Client: My target is an acyl-CoA dehydrogenase from Pseudomonadota: MGLEHGVAALCAEGAGAMEKLIEITAEYLGTRQQFGKPLASFQALQHRMADMLVQKELALSMAYVAVQALDEADPAARRRMLSAAKVTLARAGRFVGQQAVQLHGGMGMTDELSVGDYFKRLTMLDQLLGDSDYHLQRFGEVMEA

The starting design is a 63-residue minibinder: MNKEVIELLDKLVDALEKGSGTSKDELKTLEADFDKIKNDPNVPKPILRALAIMLQFVKKLVQ

Backbone model:
């Protein structure tokens, strides 16, 4: 169905946006300095970047699940796969987007980088993927089954 | 796709949504379910990766 293909496409787009946002943030941390060292050299920021990467890896894997769902003949199984992809993609995107903005800090508003644009893209995808009526109906079915 | 894989996927997503509401007993069950399928050659590697990552997140939430 067209809606299901749209979900798979949005998941793939979301994973790509996360990947690009991580690249932008890594570049920023590598060039921005504090205490005479690049921000990327501080272990706390390295840990946050690693967390973003794990979230993106989950998102990529779940985009794969969404594509696989398009070939699933059982409608209930297909809906469960797509719902799982939507939930995990939205959560990963929220995490990556929020971390990227926070890591850019006050400089994020003064930078010429596209951090804000990718954050807005992830926020839009979150809203499109997380339609509450559609999402709640799917989880209700899983809990009763 | 294998029904056990889809069911584990659903359980892990639910556990992520519950957050700290997931019990240690639930985590133990999720770990056992993953162990049953982690070496199954019929489960695509990207799916195993997703399940493994979600299990790691649930472990952090339960700690």
């Amino acid at each position: 169905m067209g809606l299901e293909h749209g979900v798979a496409a949005l998941c793939a787009e979301g994973a790509g946006a996360m990947e690009k946002l991580i690249e932008i943030t890594a570049e920023y941390l590598g060039t921005r300095q504090q205490f005479g060292k690049p921000l990327a050299s501080f272990q706390a920021l390295q840990h946050r970047m690693a967390d973003m990467l794990v979230q993106k890896e989950l998102a990529l894997s779940m985009a794969y699940v969404a594509v696989q769902a398009l070939d699933e003949a059982d409608p209930a199984a297909r809906r469960r796969m797509l719902s799982a992809a939507k939930v995990t993609l939205a959560r990963a995107g929220r995490f990556v987007g929020q971390q990227a903005v926070q890591l850019h800090g006050g400089m994020g508003m003064t930078d010429e980088l596209s951090v804000g644009d990718y954050f807005k893209r992830l926020t839009m995808l979150d809203q499109l993927l997380g339609d509450s009526d559609y999402h709640l109906q799917r989880f209700g079915e899983v809990m009763e089954a | 796709m294998n029904k056990e894989v889809i069911e584990l996927l659903d359980k892990l997503v639910d556990a992520l949504e519950k957050g700290s509401g997931t019990s240690k007993d639930e985590l133990k069950t999720l770990e056992a379910d993953f162990d049953k399928i982690k070496n199954d050659p019929n489960v695509p590697k990207p799916i195993l990766r997703a399940l493994a990552i979600m299990l790691q997140f649930v472990k952090k939430l339960v700690q």

What is the site like?

Consultant: It is mostly helical. The target's Leu58, Met62, Tyr64, Met81, Ala84 and Val87 offer hydrophobic surface, alongside its polar Gln55 and charged Glu57, Arg80 and Arg91. The binder meets it mainly with helices 1 and 3. All structures and binding effects here are computed predictions, not laboratory measurements.

Client: The first trial changes the binder's Glu7 to Asp and Pro44 to Lys. What happens?

Consultant: Predicted affinity rises, and this becomes the working design. On helix 1, Glu7 only grazes target Arg80, whereas the shorter Asp forms a salt bridge with it. Loop residue 44 loosens its contact with target Tyr64. The bridge is a plausible cause, but neither substitution is tested alone.

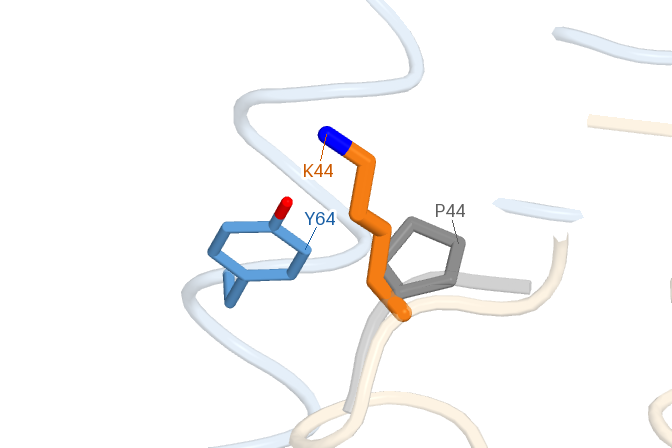
Pro44 to Lys beside target Tyr64, with the old side chain gray, the new one orange and target residues blue. Only one of the repeated predictions is pictured each time, with dashes for its possible hydrogen bonds; some don't hold up in repeat predictions, and the text doesn't count them.

Client: What about Val13 to Ala?

Consultant: Predicted affinity falls. Val13 on helix 1 rests against target Ala84 and Val87, while Ala reaches only Ala84. Despite some new contacts elsewhere, the branched side chain seems needed to cover this hydrophobic patch.

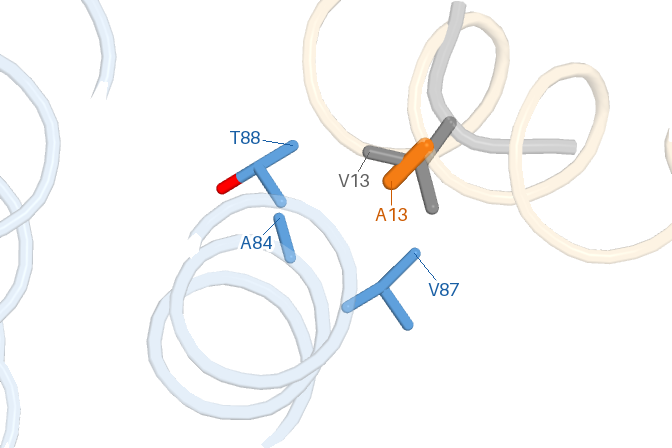
Val13 to Ala near target Ala84, Val87 and Thr88.

Client: And Ile53 to Leu?

Consultant: That lowers predicted affinity. Either side chain, projecting from helix 3, lies against target Glu57 and Leu58, so the contacts do not explain the loss.

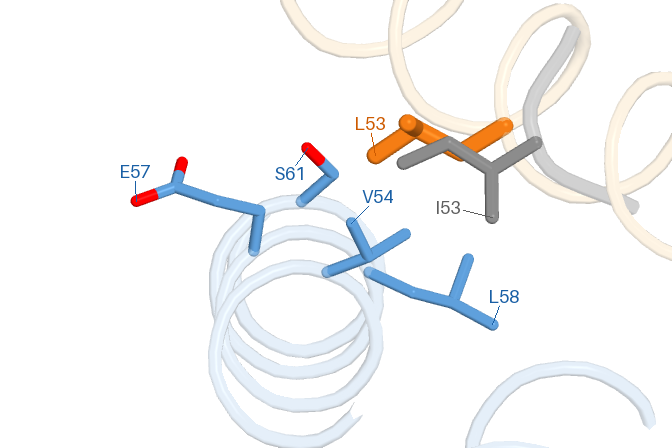
Ile53 to Leu with target Glu57 and Leu58.

Client: How do Glu17 to His and Arg49 to Asn fare?

Consultant: Predicted affinity falls. His17 gives up Glu's packing against target Val87 and only skims target Arg91. On helix 3, Asn49 trades a salt bridge to target Glu57 for a hydrogen bond to target Ser61. Either loss could matter.

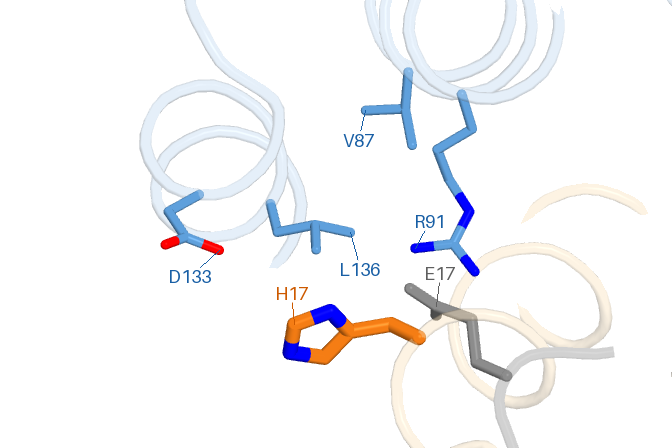
Glu17 to His near target Val87 and Arg91.

Client: What of Lys3 to Glu with Phe57 to Gln?

Consultant: Predicted affinity rises, and both join the working design. Lys3 has no steady partner, but Glu3 pairs with the positive target Arg80. Gln57 largely surrenders Phe's packing against target Val54, Gln55 and Leu58. The charge match may outweigh that loss, or a polar residue may suit position 57.

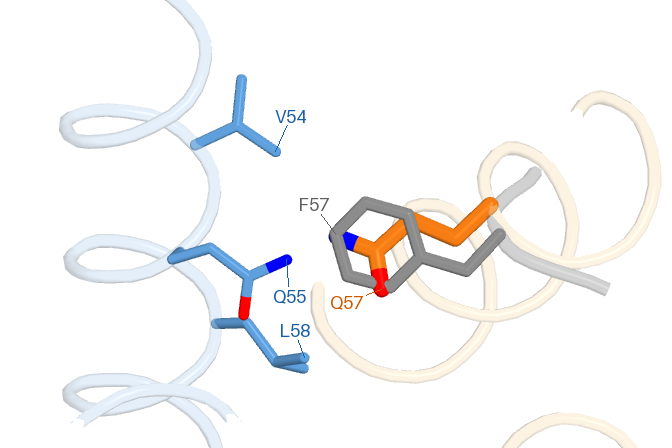
Phe57 to Gln beside target Val54, Gln55 and Leu58.

Client: And Glu3 to Asp with Ala50 to Ser?

Consultant: Predicted affinity falls sharply. In the working design, Glu3 bridges to target Arg80 and Ala50, on helix 3, sits against target Met62. The variant cannot be placed reliably, so its contacts are unknown.

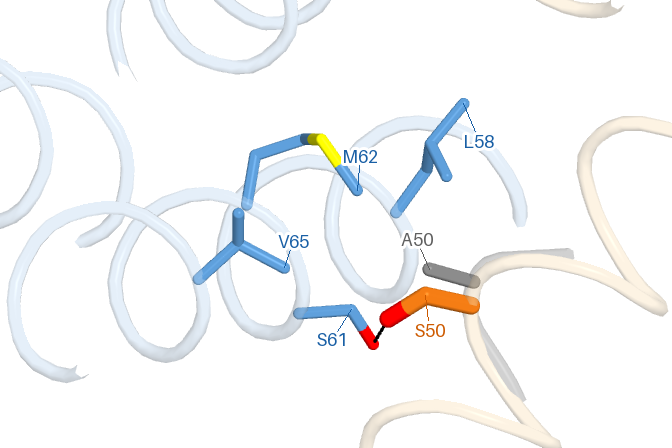
Ala50 to Ser near target Leu58, Ser61, Met62 and Val65.

Client: What does Ile53 to Leu do alongside Gln57 to Ser?

Consultant: The pair lowers predicted affinity. Ser57 hydrogen-bonds to target Gln55 and Leu53 keeps Ile's partners, but binder Leu9 and Ala50 lose target Met62, and Glu17 loses a salt bridge to target Arg91. Leu53 is already unfavorable alone, so Ser need not be responsible.

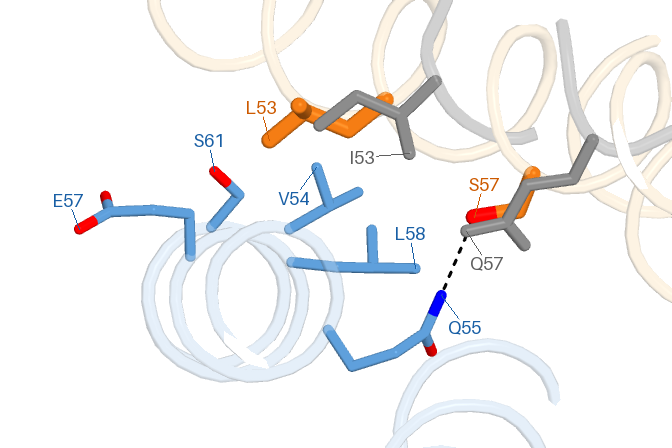
Ile53 to Leu and Gln57 to Ser with target Gln55, Glu57 and Leu58.

Client: How about Ile6 to Thr and Arg49 to Lys?

Consultant: Predicted affinity falls. Ile6 on helix 1 spans target Ala77, Arg80 and Met81, while the smaller, polar Thr retains only Arg80. Lys49 turns a marginal contact with target Glu57 into a salt bridge, which perhaps cannot repay the lost hydrophobic packing.

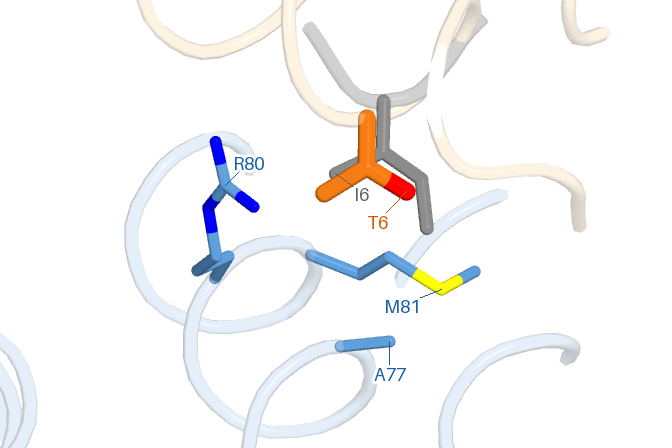
Ile6 to Thr beside target Ala77, Arg80 and Met81.

Client: And Glu3 to Lys with Ala50 to Arg?

Consultant: There is a large fall in predicted affinity, and no dependable model of the complex. Lys removes an acidic partner of target Arg80, and Arg may be too bulky for Ala's place against target Met62, though that is inference.

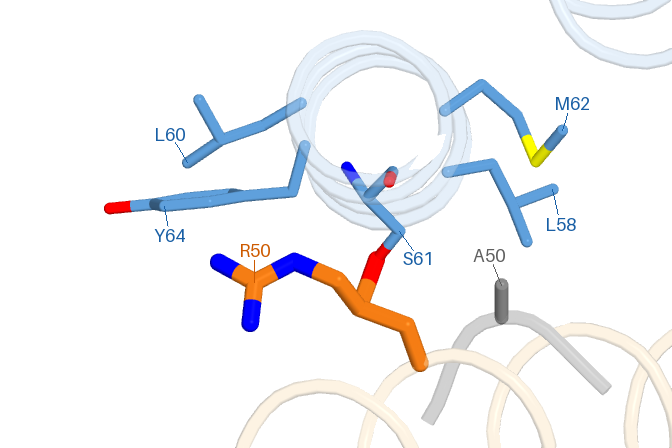
Ala50 to Arg near target Ser61, Met62 and Tyr64.

Client: What comes of Leu16 to Tyr and Arg49 to Tyr?

Consultant: Predicted affinity falls steeply. Tyr16 on helix 1 keeps the backbone hydrogen bond to target Arg91 and adds contacts including target Gln55, Leu58 and Thr88. Tyr49, like Arg, hardly engages. Binder Glu17 loses its bridge to target Arg91, which may contribute, but the contacts poorly explain so large a fall.

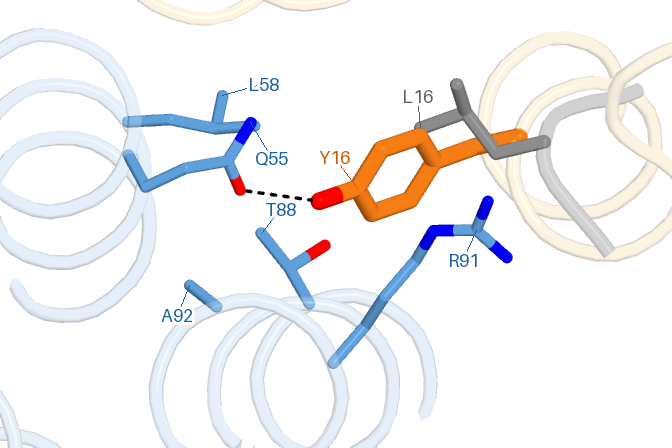
Leu16 to Tyr among target Gln55, Leu58, Thr88 and Arg91.

Client: And Glu17 to Ser with Lys44 to Ala?

Consultant: Predicted affinity falls. Glu17 lies against target Val87 and bridges to target Arg91, and the short, neutral Ser scarcely reaches either. Ala44 maintains packing with target Tyr64, making position 17 the likelier cause.

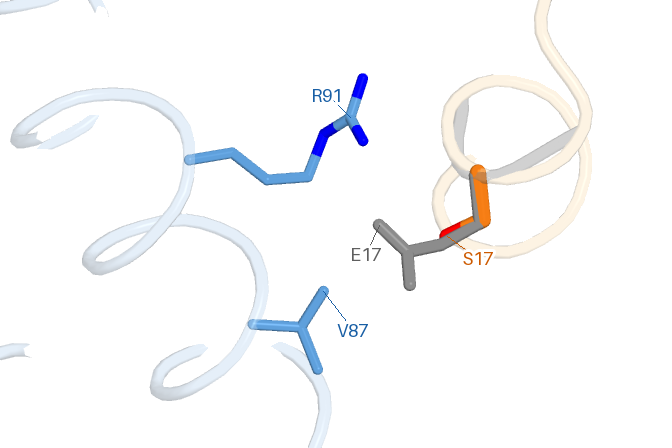
Glu17 to Ser beside target Val87 and Arg91.

Client: What about Ile6 to Leu?

Consultant: Predicted affinity rises, so Leu6 enters the working design. Both residues touch target Ala77, Arg80 and Met81. Leu may fit better or favor the helix more, but the contacts alone give no reason.

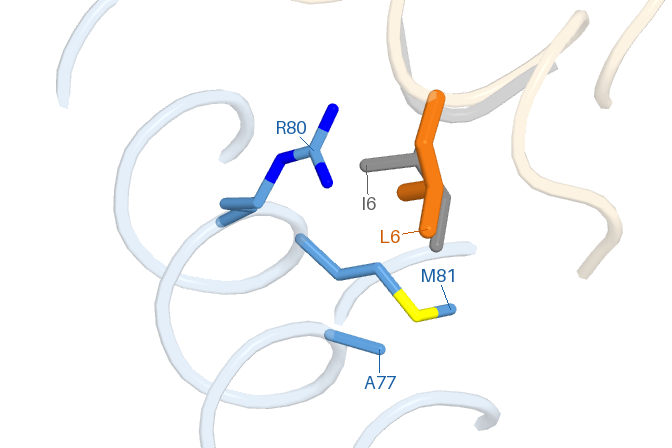
Ile6 to Leu with target Ala77, Arg80 and Met81.

Client: How do Met1 to Leu and Gln57 to His fare?

Consultant: Predicted affinity falls a long way. In the working design, the terminal Met1 lies on target Met81, its backbone hydrogen-bonded to target Glu72, and Gln57 now hydrogen-bonds to target Gln55. The variant's placement is too uncertain to show what breaks.

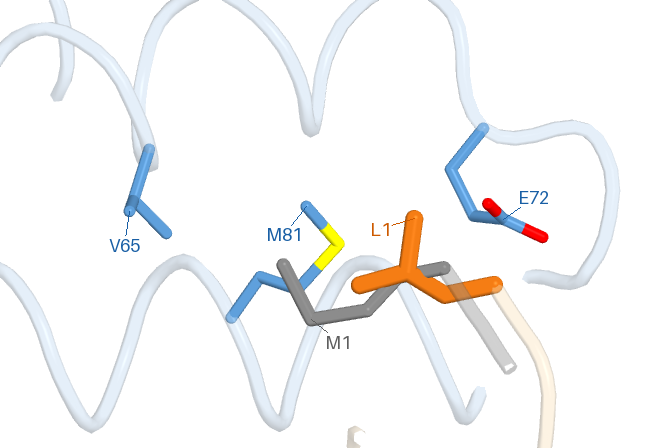
Met1 to Leu near target Val65, Glu72 and Met81.

Client: And Leu9 to Phe?

Consultant: It brings a large fall in predicted affinity. Phe on helix 1 keeps Leu's partners, target Met62 and Ala84, but binder Ala50 loses that methionine and new contacts appear elsewhere. The larger ring may nudge the binder into a poorer fit.

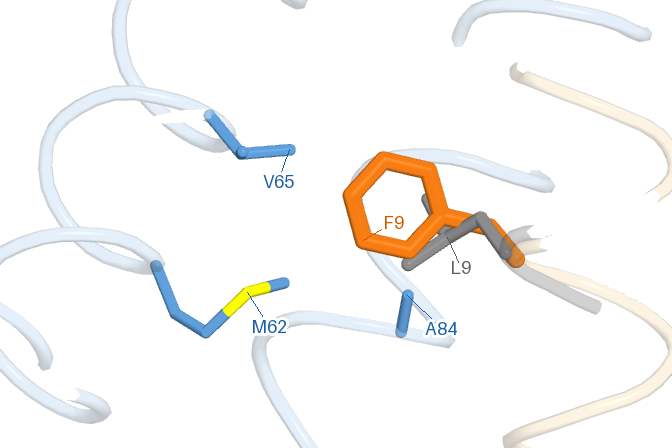
Leu9 to Phe beside target Met62, Val65 and Ala84.

Client: What of Glu3 to Asn with Leu6 to Ala?

Consultant: Predicted affinity falls sharply. Neutral Asn loses the salt bridge to target Arg80. Ala6 keeps Leu's neighbors but presumably buries less surface, and binder Met1, Leu9 and Glu17 each lose a contact.

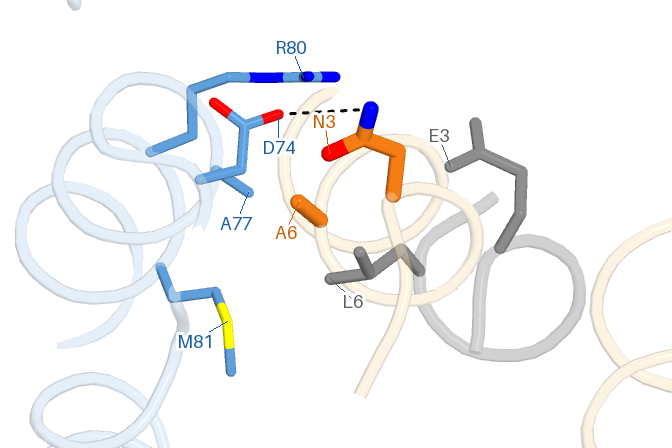
Leu6 to Ala and Glu3 to Asn with target Asp74, Ala77, Arg80 and Met81.

Client: And Thr29 to Lys?

Consultant: Predicted affinity is essentially unchanged, and the working design keeps Thr. Neither residue at this helix 2 position makes lasting contact with the target.

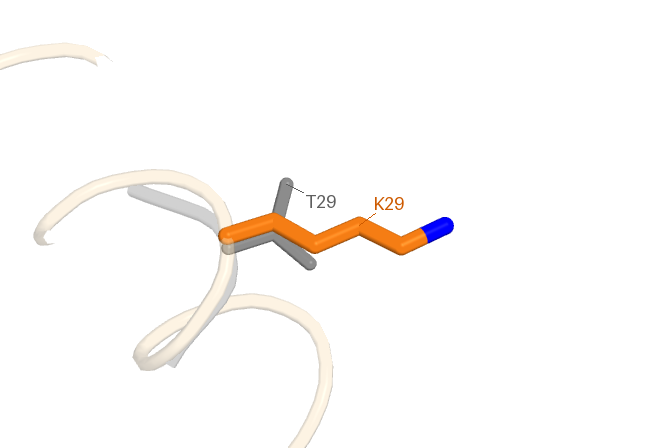
Thr29 to Lys, with no target residue close enough to draw.

Client: How about Lys11 to Ala and Pro46 to Gly?

Consultant: Predicted affinity holds about level, and neither is kept. Position 11 has no steady target partner. Gly46 on helix 3 loses most of Pro's contact with target Tyr64, perhaps offset by shifts such as a new hydrogen bond from Lys44 to target Gln68.

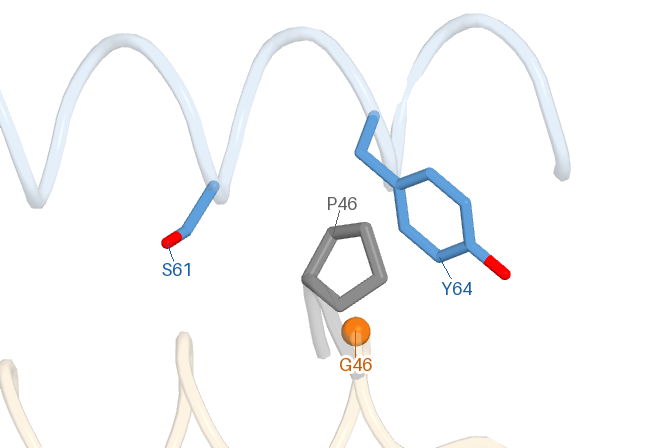
Pro46 to Gly near target Ser61 and Tyr64.

Client: And Met1 to Gln with Glu3 to Arg?

Consultant: Predicted affinity falls. Gln1 lets go of target Glu72 and Met81, while Arg3 loses the bridge to target Arg80 and may be repelled by it.

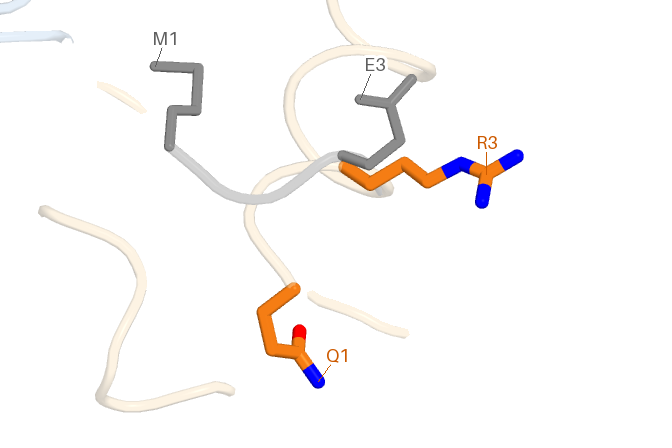
Met1 to Gln and Glu3 to Arg, with the old binder overlaid on the new pose and no target residue near enough to draw.

Client: Which design is best overall?

Consultant: The one carrying Glu3, Leu6, Asp7, Lys44 and Gln57: MNEEVLDLLDKLVDALEKGSGTSKDELKTLEADFDKIKNDPNVKKPILRALAIMLQQVKKLVQ

Its predicted affinity is far above the starting design's, and its interface is modelled with confidence.

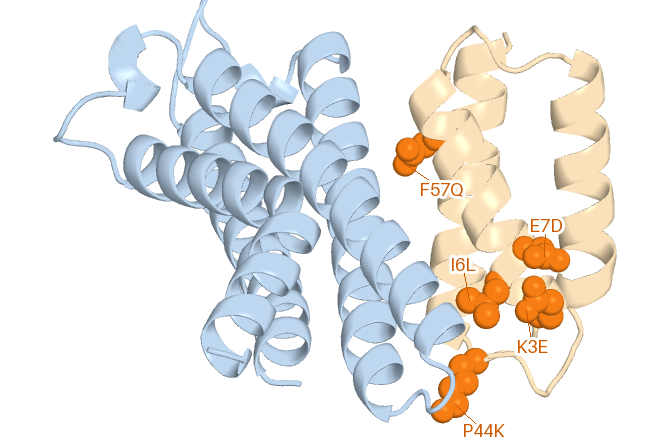
The final complex, with the target pale blue, the binder pale orange and side chains that differ from the start as orange spheres.

Client: So what does this target want from a binder?

Consultant: On helix 1, the predictions favor acidic Glu3, Asp7 and Asp10 around target Arg80, and medium aliphatic side chains on the hydrophobic surface: Leu6 on target Met81, Leu9 on target Met62 and Ala84, and Val13 on target Val87. On helix 3, they prefer Ile53 to Leu against target Leu58, while Ile47 and Met54 supply packing that no trial varies.

Less certainly, because the evidence comes from paired substitutions, they favor Met1, Leu16, a long acidic Glu17, a small Ala50 and a polar Gln57 facing target Gln55. They argue against a positive charge at position 3, smaller residues at 6 or 13, an aromatic ring at 9, and possibly a ring at 16 or a polar or bulky residue at 50.